A valine near the start of a helix marks this site, offering a binder both a greasy side chain and accessible backbone. It belongs to an HPr domain-containing protein from Metabacillus, and the binder is a nanobody.

Target sequence: MRVKDIKITQNLSVTKLIELTEVANKFESEIHIVGKHYKVDAKSLMGLLATIRNEEVTILTKGEDEEEAIKEFIKLLI

Starting nanobody: QVQLQESGGGLVMTGGSLRLSCAVSGRTSSILIVAWFRQAPGKEREFVSGMVMKRGFTYSADSVKDRFTISRDKTKNTVYLQMNSLKPEDTAVYYCAAILKDLPPNGPLEGLFPYWGQGTQVTVSS

The two are predicted to dock like this:
Amino acid sequence: MRVKDIKITQNLSVTKLIELTEVANKFESEIHIVGKHYKVDAKSLMGLLATIRNEEVTILTKGEDEEEAIKEFIKLLI
Amino acid sequence: QVQLQESGGGLVMTGGSLRLSCAVSGRTSSILIVAWFRQAPGKEREFVSGMVMKRGFTYSADSVKDRFTISRDKTKNTVYLQMNSLKPEDTAVYYCAAILKDLPPNGPLEGLFPYWGQGTQVTVSS
Repeated sequence: MRVKDIKITQNLSVTKLIELTEVANKFESEIHIVGKHYKVDAKSLMGLLATIRNEEVTILTKGEDEEEAIKEFIKLLI
Repeated sequence: QVQLQESGGGLVMTGGSLRLSCAVSGRTSSILIVAWFRQAPGKEREFVSGMVMKRGFTYSADSVKDRFTISRDKTKNTVYLQMNSLKPEDTAVYYCAAILKDLPPNGPLEGLFPYWGQGTQVTVSS
């Protein structure tokens, strides 16, 4: 499992969140975003739309490609 | 400036099927997401199923993902909700809704959808 704390600096528009889920779904690994009051599956567009905020978050990846997943996914948020 | 109109609701027995339609008109090429919501008496409105219109990707609530399928007919600007294996707890008013503006989400999921249809009643009897 890989863990990285970041501050989201990208504009979290609907199109951006669609892009996040599309990229997340390319990886075998589970990908979760943990904010102050939520943990959301990055592969779930409706989950992201309902919960994600422009704040400090923790990114979690777990799986065979977890190293590449965390690196590529974080690029979309910073 | 889109208009949404649901149809296809009605009374059905447990285990039965219904297909709901959401006719979309106006600036349909600008739509990012169309989704179905439902509201049972005394309950909050909840997400059922949605579609990213450009790419056709779909997302459904866990409670319905094995029974309900969202689809579309590109030539008719119509989005469908196929509901199979219906249960009494599926009784609700069903709404279609749309997002057109590419703005950051802020607040509950249903609050992100500025365009709503009038709703269609689905009643599932024992």

All structures and effects on binding here are computed from a model's assessment of the interface, not measured. Numbering runs sequentially along each chain, with no antibody scheme.

Initially, the binder's CDR3 loop hydrogen-bonds around that valine, target Val14, and covers target Leu17, Met46 and Leu49. CDR2 meets target Ile18, Glu22 and Leu45. Every edit is in the binder, and each mutant is compared with the parent sequence, the best design so far.

## Mutant 1

Q: What do p.Pro104Arg, p.Pro105Ala and p.Glu110Leu do in CDR3?

A: The mutant is predicted to bind worse. Unlike proline, Ala105 has a backbone NH, and it gains a backbone hydrogen bond with target Leu12, but loses target Leu49. Arg104 only skims the target and Leu110 makes no lasting contact, so the cause is uncertain.

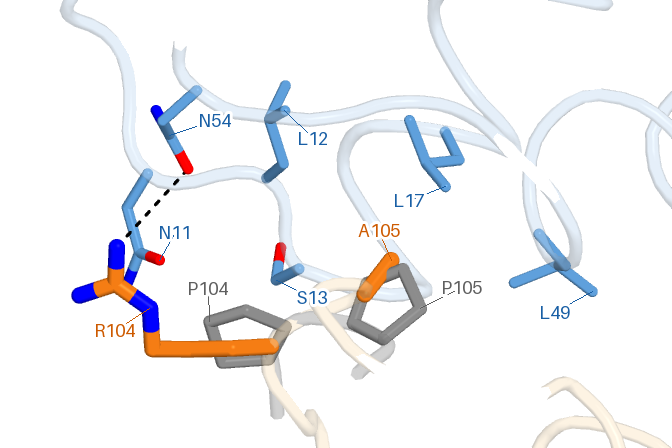
Edits p.Pro105Ala and p.Pro104Arg near target Leu12 and Leu49, with old side chains gray, new ones orange and target residues blue. Only one of the repeated predictions is pictured each time, with dashes for its possible hydrogen bonds; the text goes by what most predictions agree on, which may be fewer bonds.

## Mutant 2

Q: How does p.Leu32Met in CDR1 fare with p.Leu103Ile and p.Leu109Ile in CDR3?

A: A large loss is predicted, with no reliable pose. In the parent sequence, Leu32 and Leu103 meet target Val14, while Leu109 covers target Met46 and Leu49. All three replacements are hydrophobic, suggesting that shape matters too.

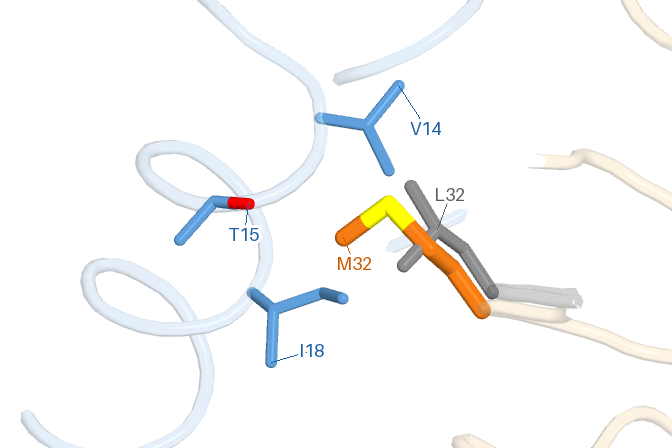
Edit p.Leu32Met beside target Val14 and Ile18.

## Mutant 3

Q: What follows from p.Asp102Gly, p.Pro104Glu and p.Pro105Ala in CDR3?

A: Predicted binding is worse, and the pose is uncertain. Asp102 hydrogen-bonds to target Ser13, Thr15 and the backbone at the helix start, where a negative charge is generally welcome. Glycine cannot supply this, though the other edits may contribute.

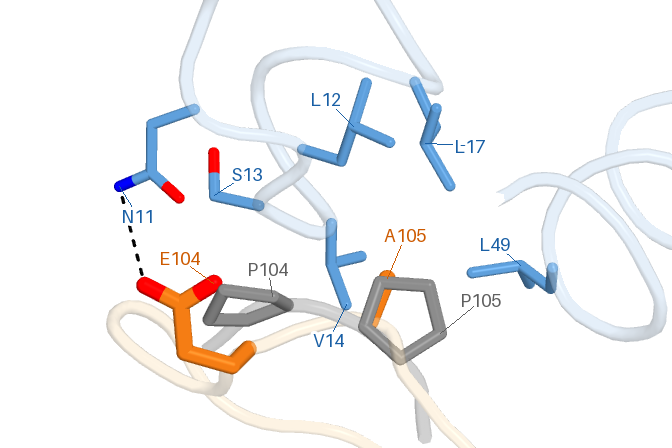
Edits p.Pro105Ala and p.Pro104Glu near target Leu12, Ser13 and Leu17.

## Mutant 4

Q: What happens with p.Tyr59Thr in CDR2 plus p.Lys101Pro, p.Leu109Ile and p.Leu112Thr in CDR3?

A: This mutant is predicted to bind far worse, and cannot be placed confidently. Tyr59 normally rests against target Leu45, and Leu112 against target Leu49. Small, polar threonines probably cover that greasy patch poorly.

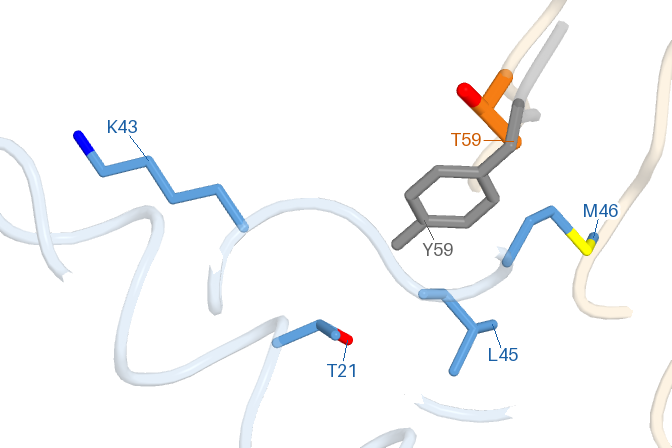
Edit p.Tyr59Thr near target Leu45 and Met46.

## Mutant 5

Q: How do p.Ile33Gln in CDR1 and p.Asp102Gln and p.Leu109Met in CDR3 perform?

A: They bring a large predicted loss, without a dependable pose. Gln33 puts a polar group where isoleucine grazes target Val14 and Leu49, while Gln102 removes the charge at the helix start. Either could hurt, as could reshaping Leu109.

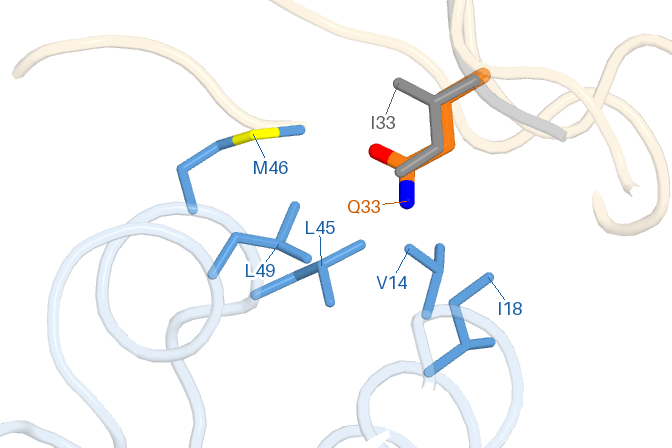
Edit p.Ile33Gln, overlaid on the earlier pose, near target Val14, Leu45 and Leu49.

## Mutant 6

Q: What comes of p.Tyr59Trp in CDR2 with p.Pro105Leu and p.Gly107Trp in CDR3?

A: Binding is predicted to be much worse, and no clear pose emerges. Pro105 already touches target Leu17 and Leu49, and Gly107 passes near target Ala50 and Arg53. Every edit adds bulk, so crowding is plausible.

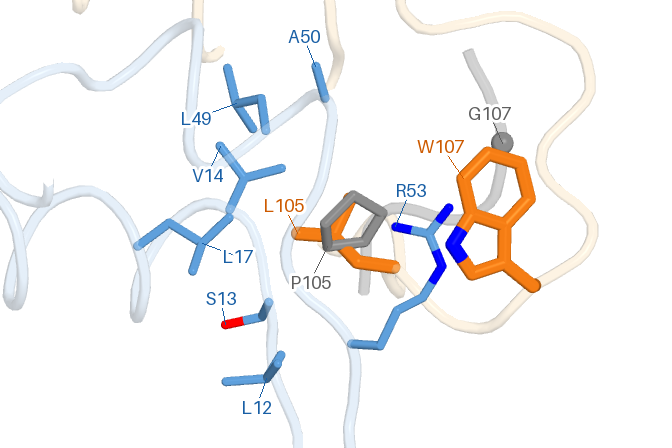
Edits p.Pro105Leu and p.Gly107Trp near target Leu17, Leu49 and Arg53.

## Mutant 7

Q: What is the effect of p.Met53Pro in CDR2 with p.Leu103Ala, p.Pro104Arg and p.Pro108Asn in CDR3?

A: The mutant is predicted to bind better and becomes the parent sequence. Arg104 hydrogen-bonds to target Asn11, which proline only brushed. Ala103 keeps the backbone bond with target Val14, which apparently needs no large side chain. Positions 53 and 108 make no lasting contact. Arg104 also appears in mutant 1, so it guarantees nothing alone.

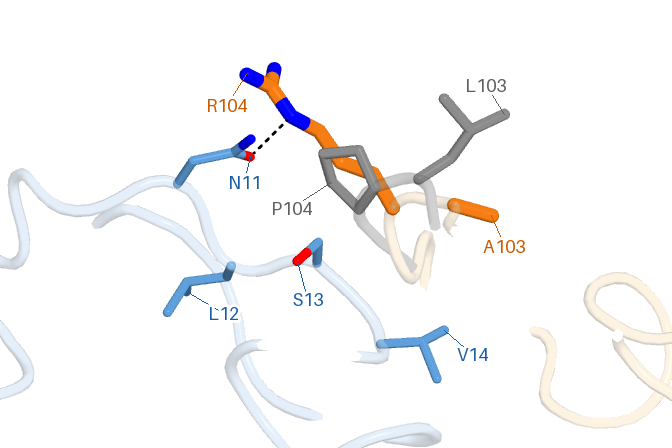
Edits p.Pro104Arg and p.Leu103Ala beside target Asn11 and Val14.

## Mutant 8

Q: How does CDR3 respond to p.Asp102Gly, p.Arg104Pro and p.Pro105Ala?

A: The result is a predicted loss. Gly102 gives up the bonds around target Thr15, and Pro104 the bond to target Asn11. Ala105 gains a backbone bond with target Leu12, apparently too little to compensate.

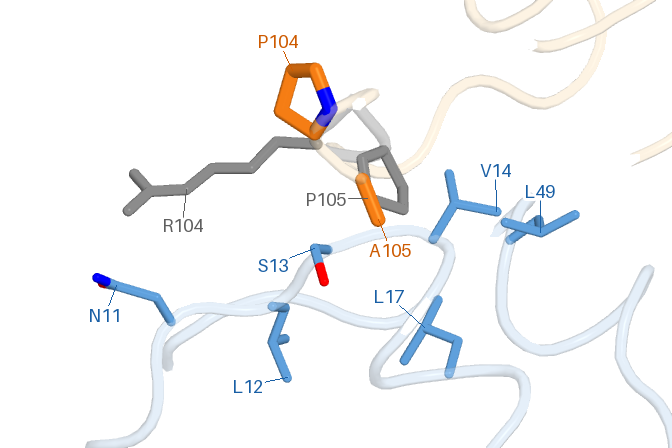
Edits p.Pro105Ala and p.Arg104Pro near target Asn11 and Leu12.

## Mutant 9

Q: What about p.Tyr59Leu in CDR2 with p.Gly107Ala and p.Leu109Gly in CDR3?

A: Far worse binding is predicted, with no trustworthy pose. Leucine cannot make the hydrogen bond Tyr59 now has with target Thr21. Gly109 removes the side chain covering target Met46, Leu49 and Ala50, probably a costly gap.

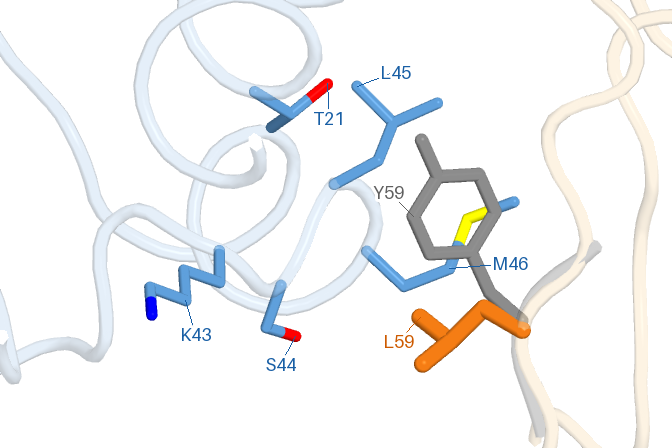
Edit p.Tyr59Leu, overlaid on the earlier pose, near target Thr21 and Leu45.

## Mutant 10

Q: How do p.Val52Met and p.Phe57Gly in CDR2 combine with p.Ile99Met and p.Asp102Leu in CDR3?

A: Together they give a large predicted loss. Position 52 shifts from target Ile18 to Leu45, Gly57 loses target Glu22, and Met99 makes only glancing contact. Nonpolar Leu102 abandons the hydrogen bonds at the helix start. The damage may be spread across both loops.

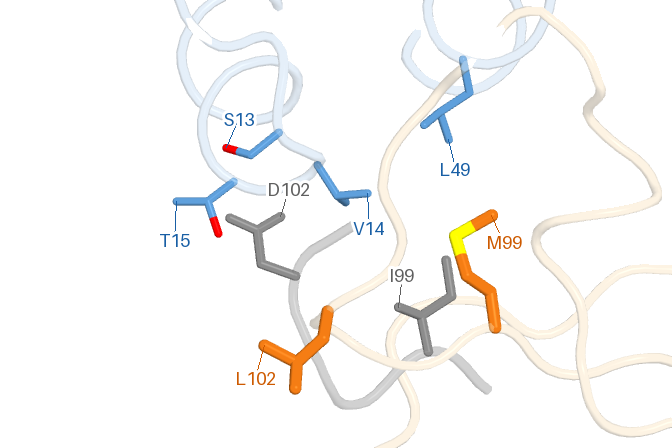
Edits p.Asp102Leu and p.Ile99Met near target Ser13, Val14 and Thr15.

## Mutant 11

Q: What results from p.Phe57Met in CDR2 with p.Pro105Ala and p.Pro114Ala in CDR3?

A: This is a predicted gain, and the mutant becomes the parent sequence. Flexible Met57 keeps target Glu22 and also reaches target Ile18. Ala105 trades proline's packing for the backbone bond with target Leu12, while Ala114 makes no lasting contact. Having accompanied earlier losses, Ala105 seems to depend on context; here Asp102 and Arg104 are both present.

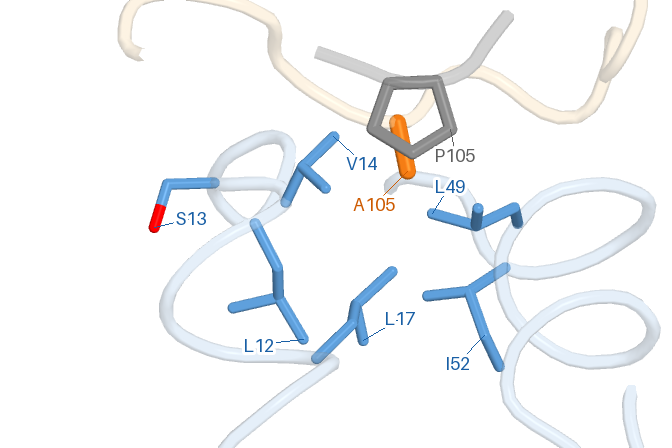
Edit p.Pro105Ala near target Leu12, Leu17 and Leu49.

## Mutant 12

Q: What do p.Leu100Arg, p.Arg104Tyr, p.Gly111Ala and p.Phe113Tyr do in CDR3?

A: The mutant is predicted to bind worse. Like arginine, Tyr104 lies along target Asn11, Leu12 and Ser13, but its hydrogen bond to Asn11 no longer involves that residue's backbone. The other edited positions stay off the target, so contacts explain little.

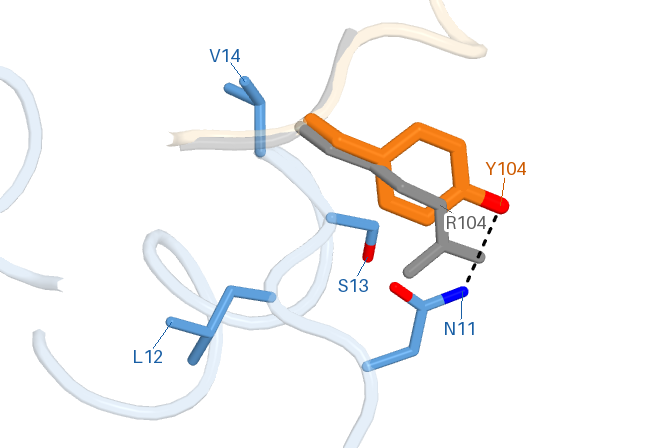
Edit p.Arg104Tyr beside target Asn11, Leu12 and Ser13.

## Mutant 13

Q: How do p.Leu32Ile in CDR1, p.Tyr59Phe in CDR2, and p.Gly107Phe and p.Leu112Phe in CDR3 fare?

A: Predicted binding is far worse. Phe59 and Phe112 retain their hydrophobic partners, but Ile32 loses target Ile18. Phe107 leans against target Arg53 and lacks glycine's backbone bond with target Ile52. The bonds from Ala103 and Arg104 also vanish, suggesting that added bulk displaces the loop.

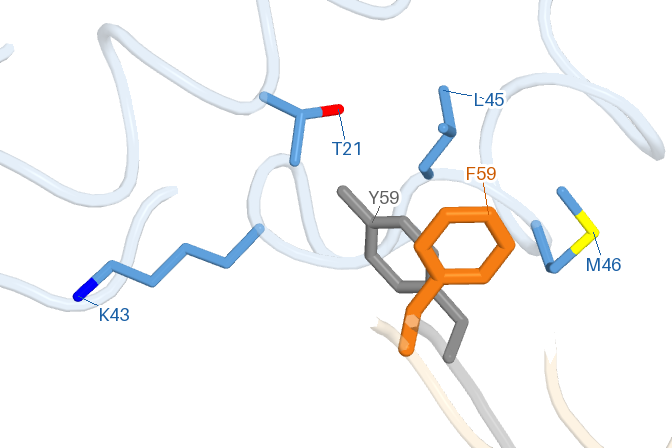
Edit p.Tyr59Phe near target Thr21, Leu45 and Met46.

## Mutant 14

Q: What follows from p.Leu100Arg, p.Lys101Gln and p.Asn106Thr in CDR3?

A: Predicted binding is about the same, and the parent sequence stays. Position 100 remains off the target, 101 still grazes target Thr15, and 106 skims target Asn11, Ile52 and Arg53. These peripheral positions appear tolerant of polar residues.

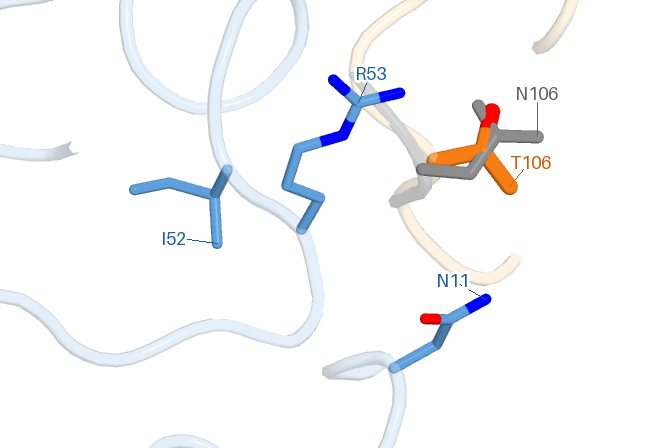
Edit p.Asn106Thr near target Asn11, Ile52 and Arg53.

## Mutant 15

Q: What happens with p.Lys54Ser in CDR2 plus p.Asn106Thr and p.Glu110Leu in CDR3?

A: The mutant is predicted to bind better and takes over as the parent sequence. Positions 54 and 110 have no lasting target contact before or after, and Thr106 remains peripheral. The contacts do not explain the gain.

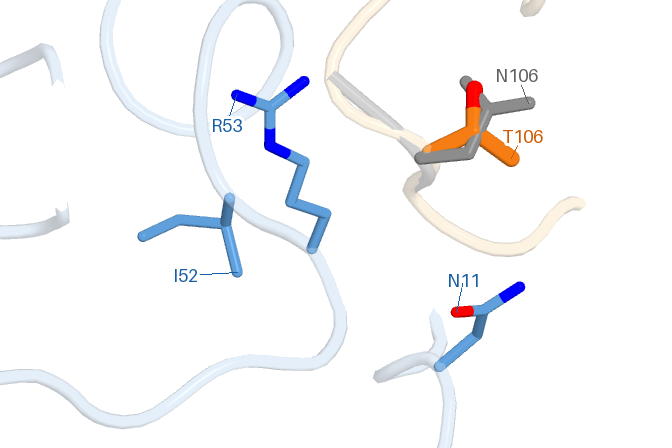
Edit p.Asn106Thr beside target Asn11, Ile52 and Arg53.

## Mutant 16

Q: What is the effect of p.Ser30Asp and p.Ile31Val in CDR1 with p.Phe113Tyr in CDR3?

A: No clear change is predicted, so the parent sequence stands. The CDR1 positions stay off the target, and Tyr113 merely brushes target Leu49. Binder Arg55 gains a salt bridge with target Glu19, without evident benefit.

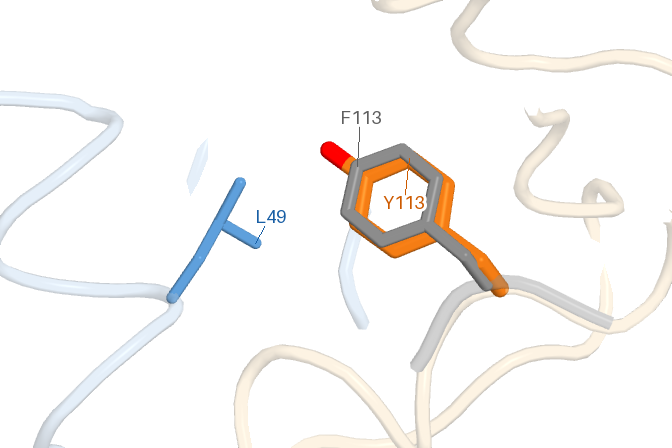
Edit p.Phe113Tyr near target Leu49.

## Mutant 17

Q: How does CDR3 take p.Ile99Tyr, p.Ala105Phe and p.Gly107Met?

A: A large loss is predicted. Tyr99 keeps target Val14, Phe105 reaches target Leu17 and Leu49, and Met107 meets target Ile52 and Arg53. Yet the backbone hydrogen bonds at binder positions 103, 104, 105 and 107 disappear. Large side chains probably hold the loop too far out.

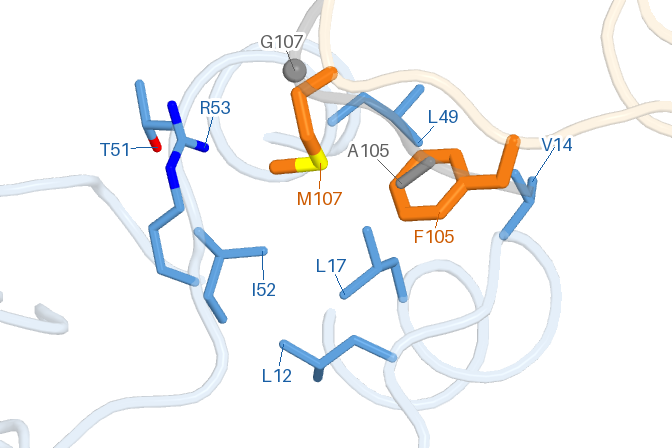
Edits p.Ala105Phe and p.Gly107Met near target Leu12, Leu49 and Ile52, with the old binder overlaid on the new pose.

## What the predictions favor

The best design is mutant 15, which also carries the edits of mutants 7 and 11. It is predicted to bind far better than the start, with a confidently modelled interface.

Final nanobody: QVQLQESGGGLVMTGGSLRLSCAVSGRTSSILIVAWFRQAPGKEREFVSGMVPSRGMTYSADSVKDRFTISRDKTKNTVYLQMNSLKPEDTAVYYCAAILKDARATGNLLGLFAYWGQGTQVTVSS

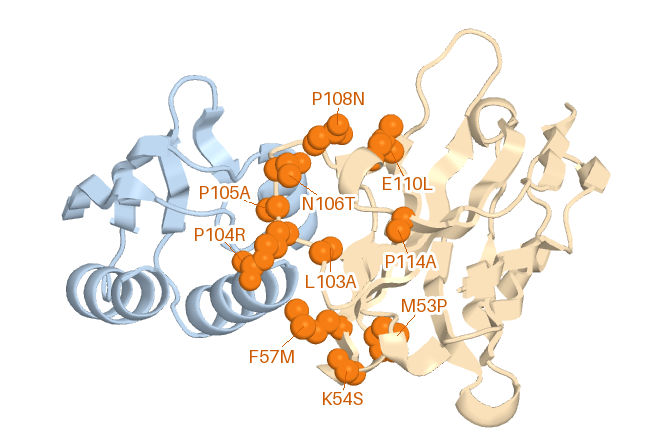
The final complex, target pale blue and binder pale orange, with side chains that differ from the start as orange spheres.

The predictions favor a CDR3 lying close enough to hydrogen-bond with the target's backbone. Small Ala103, Ala105 and Gly107 pair with target Val14, Leu12 and Ile52, while long, polar Arg104 reaches target Asn11.

Around this, they favor well-fitted hydrophobic side chains. Binder Leu32, Ile99 and Leu112 surround target Val14; Val52 and Met57 cover target Ile18; Phe47 and Tyr59 meet target Met46, with Tyr59 also on target Leu45; and Leu109 and Leu112 cover target Leu49. Positively charged Arg55 pairs with target Glu22.

Edits always come in groups, so individual blame is inferred. Still, the predictions argue against bulk at binder position 105 and against replacing Tyr59, Gly107 or Leu109. They also favor keeping Asp102: although it is not among the final design's main contacts, every mutant replacing it is predicted to bind worse.